Designing a minibinder against an Aspergillus protein

A methionine lies at the heart of the site we are looking at, on a helix that carries arginines to one side of it and a leucine to the other. It belongs to our target, a polymerase nucleotidyl transferase domain-containing protein from Aspergillus.

Here is the target sequence, which may be a single domain: MAGLSDNVLRAALRAAAMALILSLQAMPELRGVHVAIIGGLAVQHYVGNRRRTSDVDVLLFSPDYSIDTRRIRKELVSRFSHLFMECADPLFFKYRHGDSTHLVQVDLIPQYLVCFGAAVRQTRLN

And here is our starting design, a 79-residue helical minibinder: MDEFEEFLKLYRKIVKGPDELGADEIAKLVRKMLKEIKKIAEDKEEAEADFNVVVMLLRGLLSEDKYKEFEKRLKELKQ

Predicted complex (target, then binder):
Amino acid sequence: MAGLSDNVLRAALRAAAMALILSLQAMPELRGVHVAIIGGLAVQHYVGNRRRTSDVDVLLFSPDYSIDTRRIRKELVSRFSHLFMECADPLFFKYRHGDSTHLVQVDLIPQYLVCFGAAVRQTRLN
Amino acid sequence: MDEFEEFLKLYRKIVKGPDELGADEIAKLVRKMLKEIKKIAEDKEEAEADFNVVVMLLRGLLSEDKYKEFEKRLKELKQ
């Protein structure tokens, strides 16, 4: 697939983050889960244009519950199939731009895997 | 800055009880969300992308009939 322009890539990554937050907010079983957008989006925001990212990395954590990211992926694809899909192994957000659909890889990261020093956006699902 | 939190507050009114709201009420809430999106987004392309995400999420959350009426009401509110 041909690469996206910088403006289109930025909009696609932002829309993917938005779609993820809003779809997770619509899942009542995720009450109390915190969502943080991390990785390449955070790096671009704080250190300027040091490198370009094509993925959205999302940390999910809860003080009260263990997070099953595999189940959440399946729910995203089944409930919001017009926004998300799985292809081979990765989860993708379907970004519609003009008559084209572009795939933005989304990685759901449970809290126990990493420590993160920066986040672009963090919210609690109610 | 709490434009994103205000945006989420409006969205939560819809998703906590979409059957309890009429299509006109949902369309009015979405128009208020658009106002918050325009404050948050850096340019027109970002704002349009964010707004399209909201509409597509509602397409997945609302019944077919309510979505069609919502879409009609949303267009009528456009100035």

The binder lays its first and third helices against that methionine, M18, and the target's L22, while acidic side chains pair with the target's R10 and R14. Every structure and every effect on binding here comes from computation, with nothing measured by experiment. Each step makes one or more replacements in the best design so far.

1. We begin with Y11→M, E45→F and L57→Q. In the first helix, Y11 hydrogen-bonds to the backbone of target L22; in the third, E45 touches target V8, and L57 nestles among target L22, S23, F80 and L83. These replacements yield a binder predicted to grip far less firmly than the starting design, which we keep. M11 loses the hydrogen bond, F45 meets target N7, and Q57 bonds to target S23 but leaves L22 and F80. A polar group in that greasy pocket may be costly, though we cannot separate the three effects.

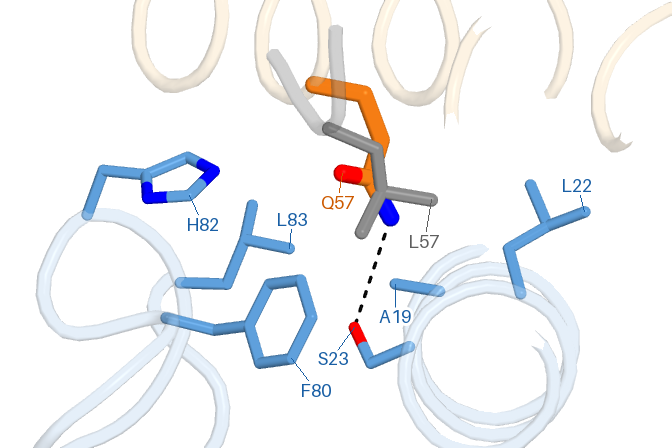
L57→Q, with the old side chain gray, the new one orange, and target residues including L22, S23, F80 and L83 blue. Dashes in these pictures mark polar contacts in a single prediction; only those that persist from model to model count as bonds in the text.

2. Next come Y11→V, R12→T and A41→D. Y11 rests against target L22 and Q25, R12 reaches target Q25, R124 and N126, and A41 grazes target R14. Once these are made, the binder is expected to hold far more loosely, so we set them aside. D41 gains a salt bridge to target R14, but binder E46 loses its bridge to R10. V11 and T12 each keep only part of their predecessors' contacts, perhaps because they are too short.

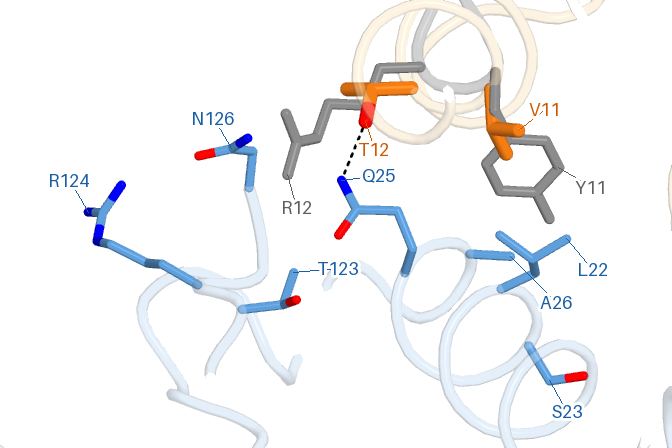
R12→T and Y11→V beside target L22, Q25, R124 and N126.

3. Now take F7→W, at a first-helix ring lying against target M18 and L22. The predicted change in binding is a large decrease, and F7 stays. W7 touches the same pair, but binder F4 loses target M18, and binder M56 loses a backbone hydrogen bond to target H82. The larger ring probably crowds its neighbors.

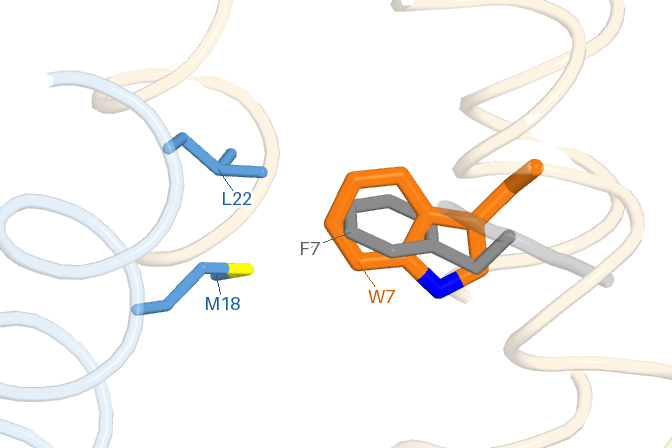
F7→W beside target M18 and L22.

4. L57→I changes the branching of the side chain that sits among target L22, S23, F80 and L83. One would expect this variant to bind more tightly, and it becomes the best design so far. I57 keeps the same partners. Elsewhere, binder R59 gains a hydrogen bond to target H82, while binder L8 and R12 give up contacts with target T123, R124 and N126. Isoleucine may seat the third helix more comfortably.

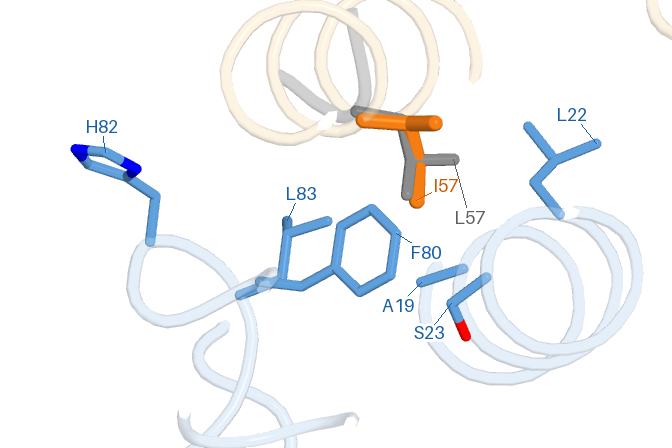
L57→I among target L22, S23, F80 and L83.

5. With I57 in place, we try L61→Y, where the leucine leans on target F80. This has essentially no effect on computed binding, so we keep L61. The tyrosine touches target A26 instead, apparently an even trade.

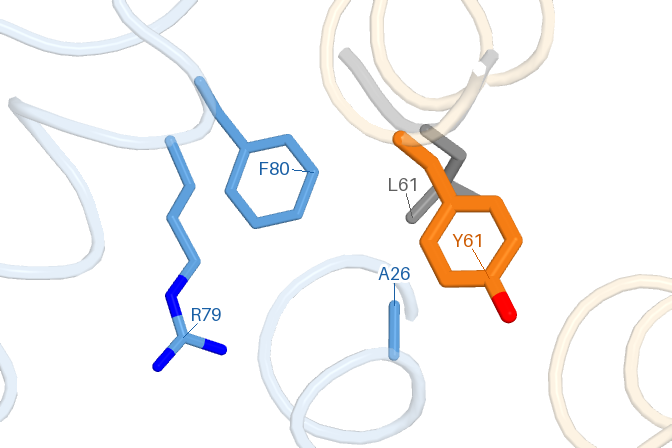
L61→Y near target A26, R79 and F80.

6. Consider I40→Y, A41→D and R59→N together. I40, in the second helix, and A41, in the following loop, only brush target R14, while R59 hydrogen-bonds to target H82. The resulting binder is predicted to grip far less firmly, and we drop it. N59 keeps its bond, D41 pairs with target R14, and Y40 hardly reaches the target. Binder R12 loses its packing against target Q25, and I57 against S23, but the contacts do not clearly explain so large a loss.

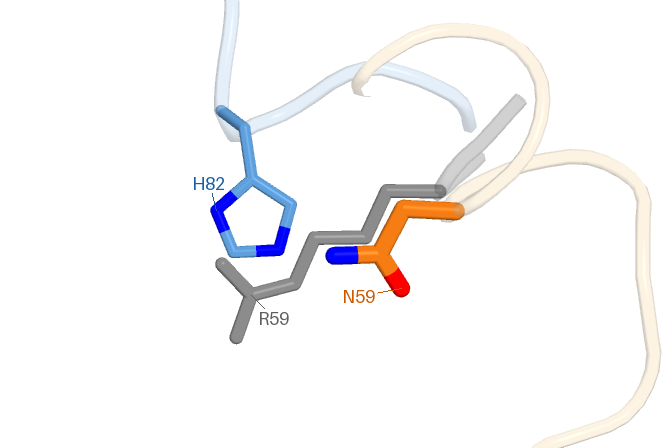
R59→N beside target H82.

7. R59→K keeps the positive charge on the third-helix residue facing target H82. Once it is made, the modelled grip is about as tight as before, and R59 stays. Lysine both touches and hydrogen-bonds to the histidine, so it seems to do the same job.

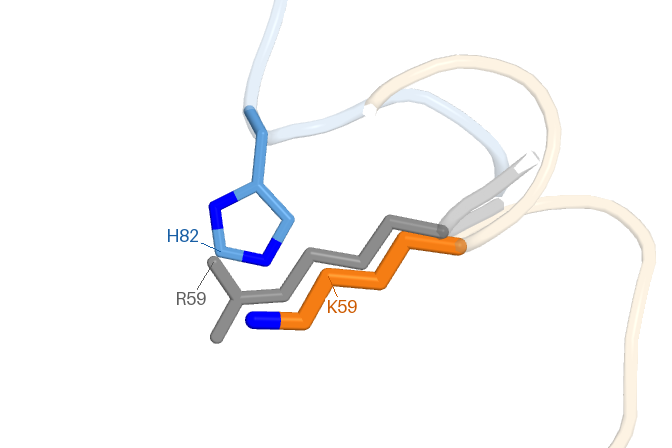
R59→K beside target H82.

8. This step combines E5→D, L8→V and I57→M. E5 and L8 skim the target around T123, whereas I57 occupies the hydrophobic pocket. The computed effect on binding is a large decrease, and none is retained. D5 has no lasting contact, V8 grazes target Q25, and M57 misses target L83. Binder V53 and R59 also lose target F93 and H82, respectively. Flexible methionine may fit the pocket poorly, although the other replacements could contribute.

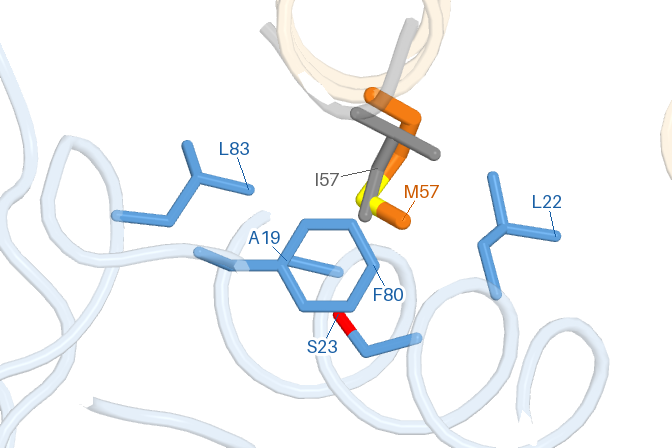
I57→M among target L22, S23, F80 and L83.

9. Now we make Y11→N, M56→F and R59→Q. Y11 bonds to the backbone of target L22, M56 lies across target H82 and L83, and R59 bonds to that same histidine. One would expect this variant to bind far more weakly, and we leave it behind. It cannot be placed reliably on the target, so we have no new contacts from which to read a cause.

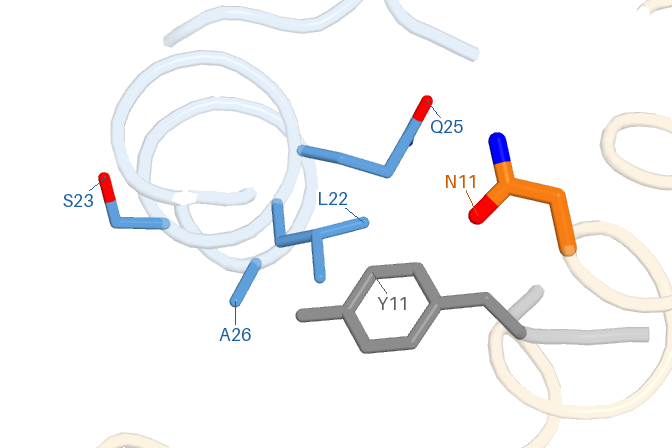
Y11→N, with the variant laid onto the earlier design's pose, near target L22, S23, Q25 and A26.

10. R59→L puts a hydrocarbon where arginine hydrogen-bonds to target H82. It leaves predicted binding about unchanged, so we stay with arginine. Leucine still rests against the histidine without bonding to it, which suggests that this hydrogen bond is worth little.

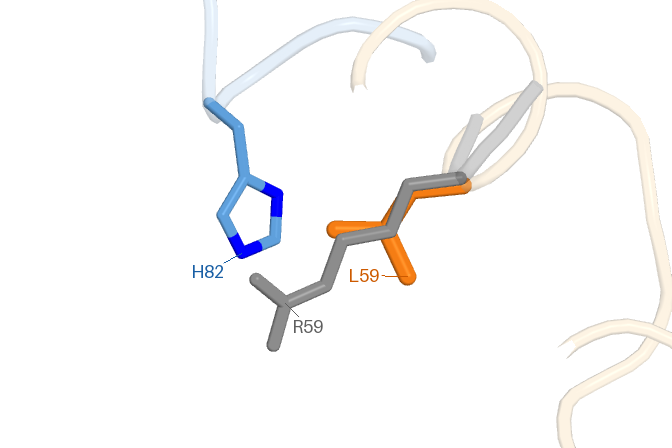
R59→L beside target H82.

11. Here we have D50→L, I57→L and R59→Q, all on the third helix. D50 forms a salt bridge with target R14 and touches M18, I57 fills the pocket, and R59 meets target H82. Together they yield a binder predicted to grip about as firmly, and we do not adopt it. L50 trades the salt bridge for nonpolar contact with target A15 and M18, L57 keeps the pocket, and Q59 makes no steady contact. Since leucine at 57 is the weaker choice in step 4, L50 may be making up the difference.

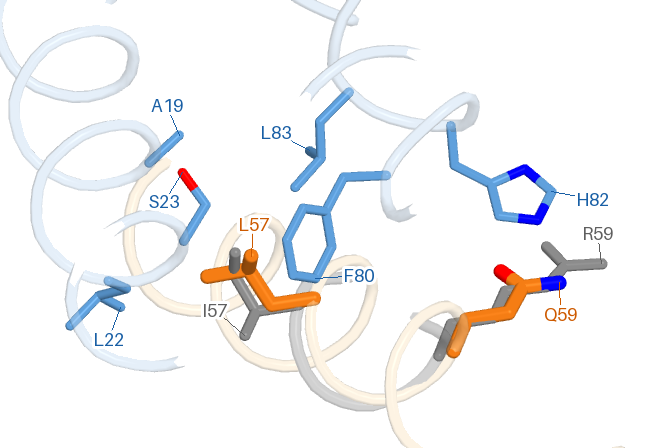
I57→L and R59→Q near target L22, F80, H82 and L83.

12. What about R59→Q alone, again opposite target H82? Once it is made, the binder is expected to hold about as tightly, and R59 remains. Glutamine preserves both the contact and the hydrogen bond. Such tolerance hints that the loss in step 6 owes more to position 40 or 41, although asparagine at 59 is untested by itself.

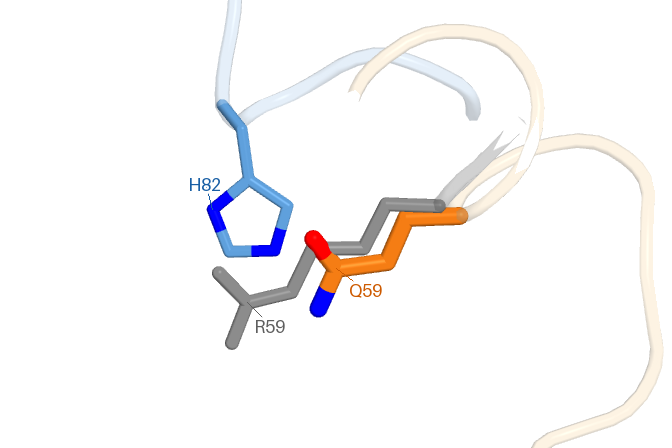
R59→Q beside target H82.

13. F4→L takes us to the start of the first helix, where the ring touches target M18, I21 and R121. The predicted change in binding is a decrease, so we keep F4. Leucine finds no lasting partner on the target, probably because it lacks the ring's reach and broad face.

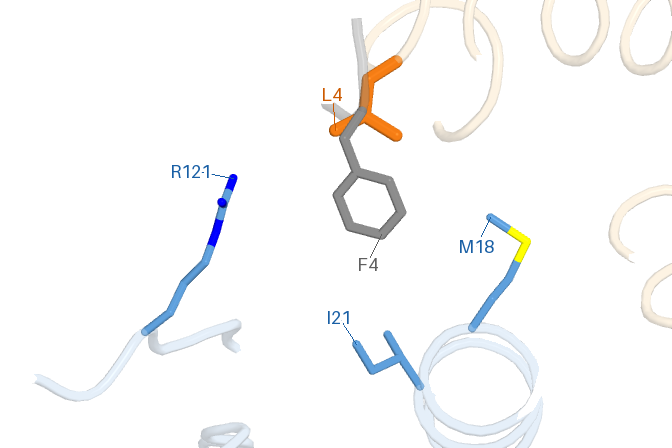
F4→L near target M18, I21 and R121.

14. G60→D adds a side chain where the third helix only just meets target R79 and F80. One would expect this variant to bind about as tightly, and glycine stays. D60 touches both residues and hydrogen-bonds to target H82. The cost of stripping water from a carboxylate may cancel what those contacts offer.

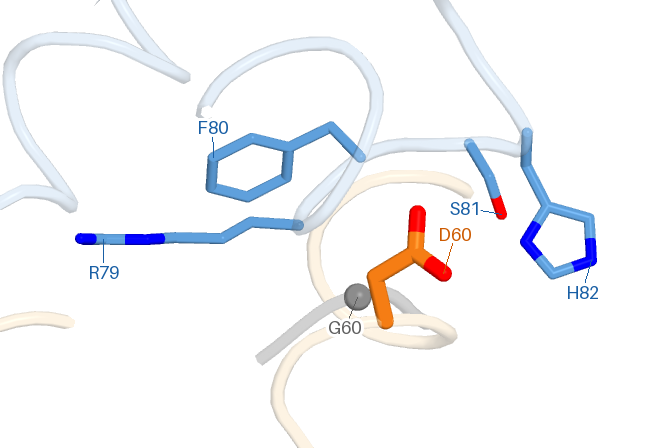
G60→D beside target R79, F80, S81 and H82.

15. We turn to F7→W, Y11→L and R12→D. F7 lies on target M18 and L22, Y11 bonds to that leucine's backbone, and R12 bonds to target Q25. The combination greatly weakens predicted binding and is discarded. No trustworthy arrangement of the complex emerges, so contacts cannot explain it, but W7 is a suspect given step 3.

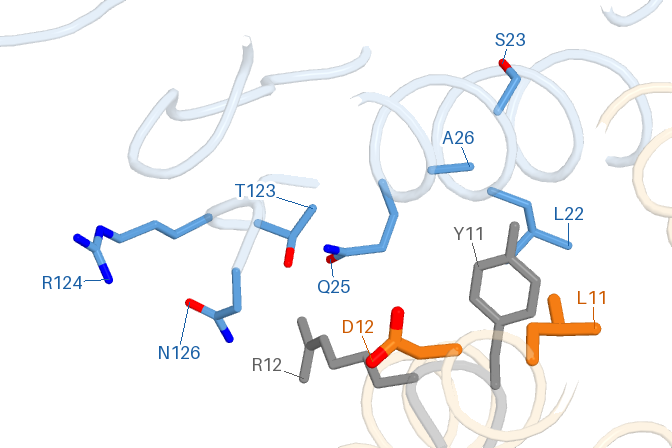
Y11→L and R12→D, with the variant laid onto the earlier design's pose, near target L22, Q25 and R124.

16. E5→Q removes a charge from a first-helix residue in glancing contact with target T123. It yields a binder modelled to grip about as firmly, and we retain E5. Glutamine has no steady target partner, so this position probably lies outside the working interface.

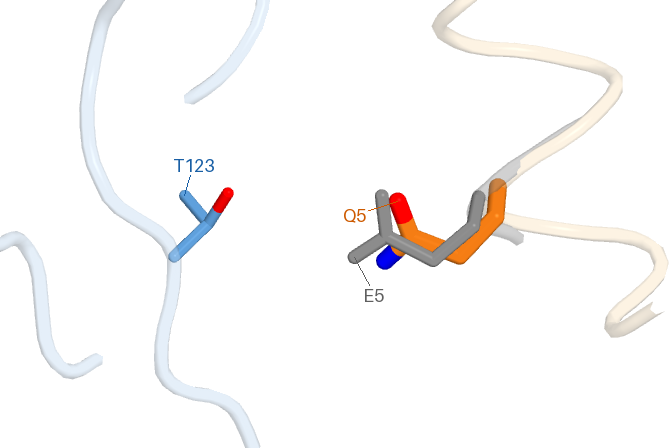
E5→Q near target T123.

17. Now Y11→L comes by itself, replacing the ring that touches target L22 and Q25 and bonds to the L22 backbone. Once it is made, the predicted grip is far looser, so tyrosine stays. Leucine touches both residues but cannot form the hydrogen bond. That points to the precisely placed hydroxyl, and fits the large losses in every other variant lacking Y11.

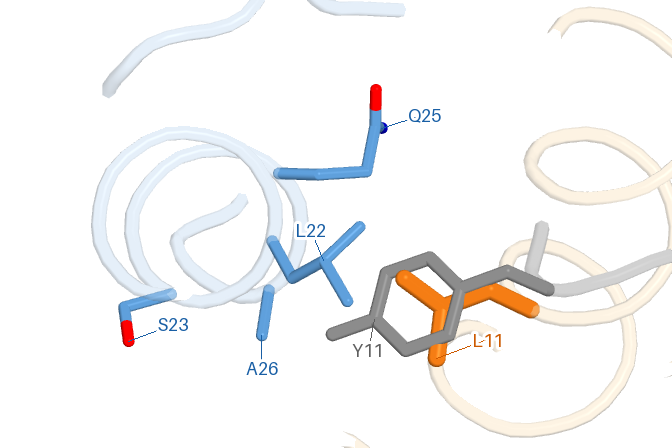
Y11→L beside target L22, S23, Q25 and A26.

18. Take M1→S, D50→Y and M56→Q. M1 has no regular target contact, D50 pairs with target R14 and touches M18, and M56 lies across target H82 and L83. The computed change in binding is an increase, and we carry all three forward. S1 stays free, Q56 keeps the same partners, and Y50 spreads over target R14, A15 and M18, while binder E42 picks up a salt bridge to R14. The ring may cover this patch better than aspartate, in keeping with our reading of L50 in step 11, but no replacement here is tested alone.

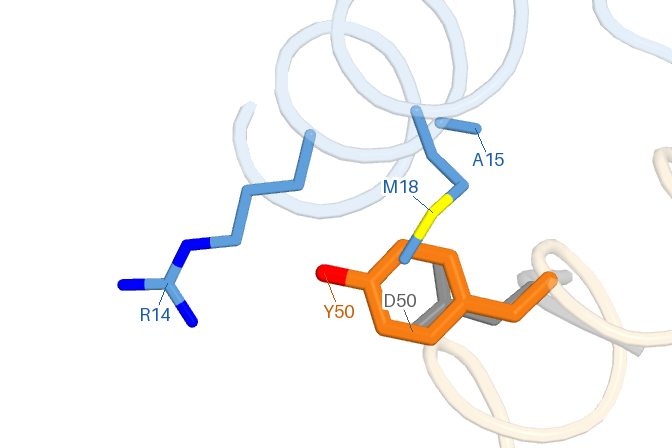
D50→Y beside target R14, A15 and M18.

That gives us the best design overall, carrying M1→S, D50→Y, M56→Q and L57→I, and predicted to bind far more tightly than the start.

Its sequence is: SDEFEEFLKLYRKIVKGPDELGADEIAKLVRKMLKEIKKIAEDKEEAEAYFNVVVQILRGLLSEDKYKEFEKRLKELKQ

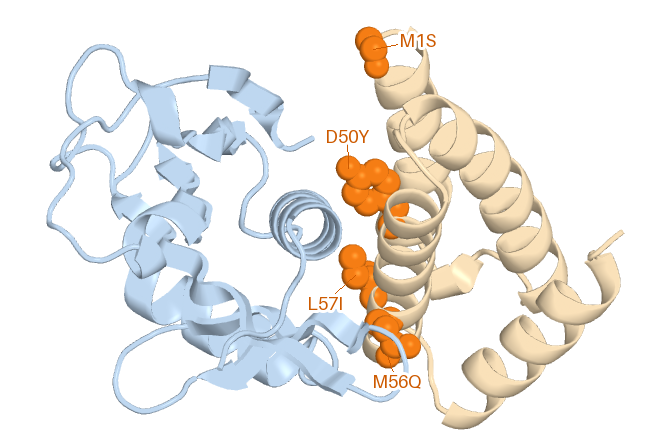
The whole final complex, with the target pale blue, the binder pale orange, and side chains that differ from the start as orange spheres.

So what does this target want? On the binder's first helix, the predictions favor three aromatic residues: phenylalanine at 4 to reach target M18, phenylalanine at 7 against target M18 and L22, and tyrosine at 11 to bond to the L22 backbone. On the third helix, they favor isoleucine at 57, in the pocket formed by target L22, F80 and L83. They also favor tyrosine at 50 over target R14, A15 and M18, at least in company with the binder's Q56 and S1. Nearby, the acidic binder residues E42, D43 and E46 meet target R10 and R14, though we have not tested their contribution.

The predictions argue against leucine at 4 or 11 and tryptophan at 7, and, less directly, against glutamine or methionine at 57. Positions 5, 59, 60 and 61 accept the single replacements tried without gaining anything, so the modelled grip seems to depend more on a close fit around the target's M18 and L22 than on extra contacts at the rim.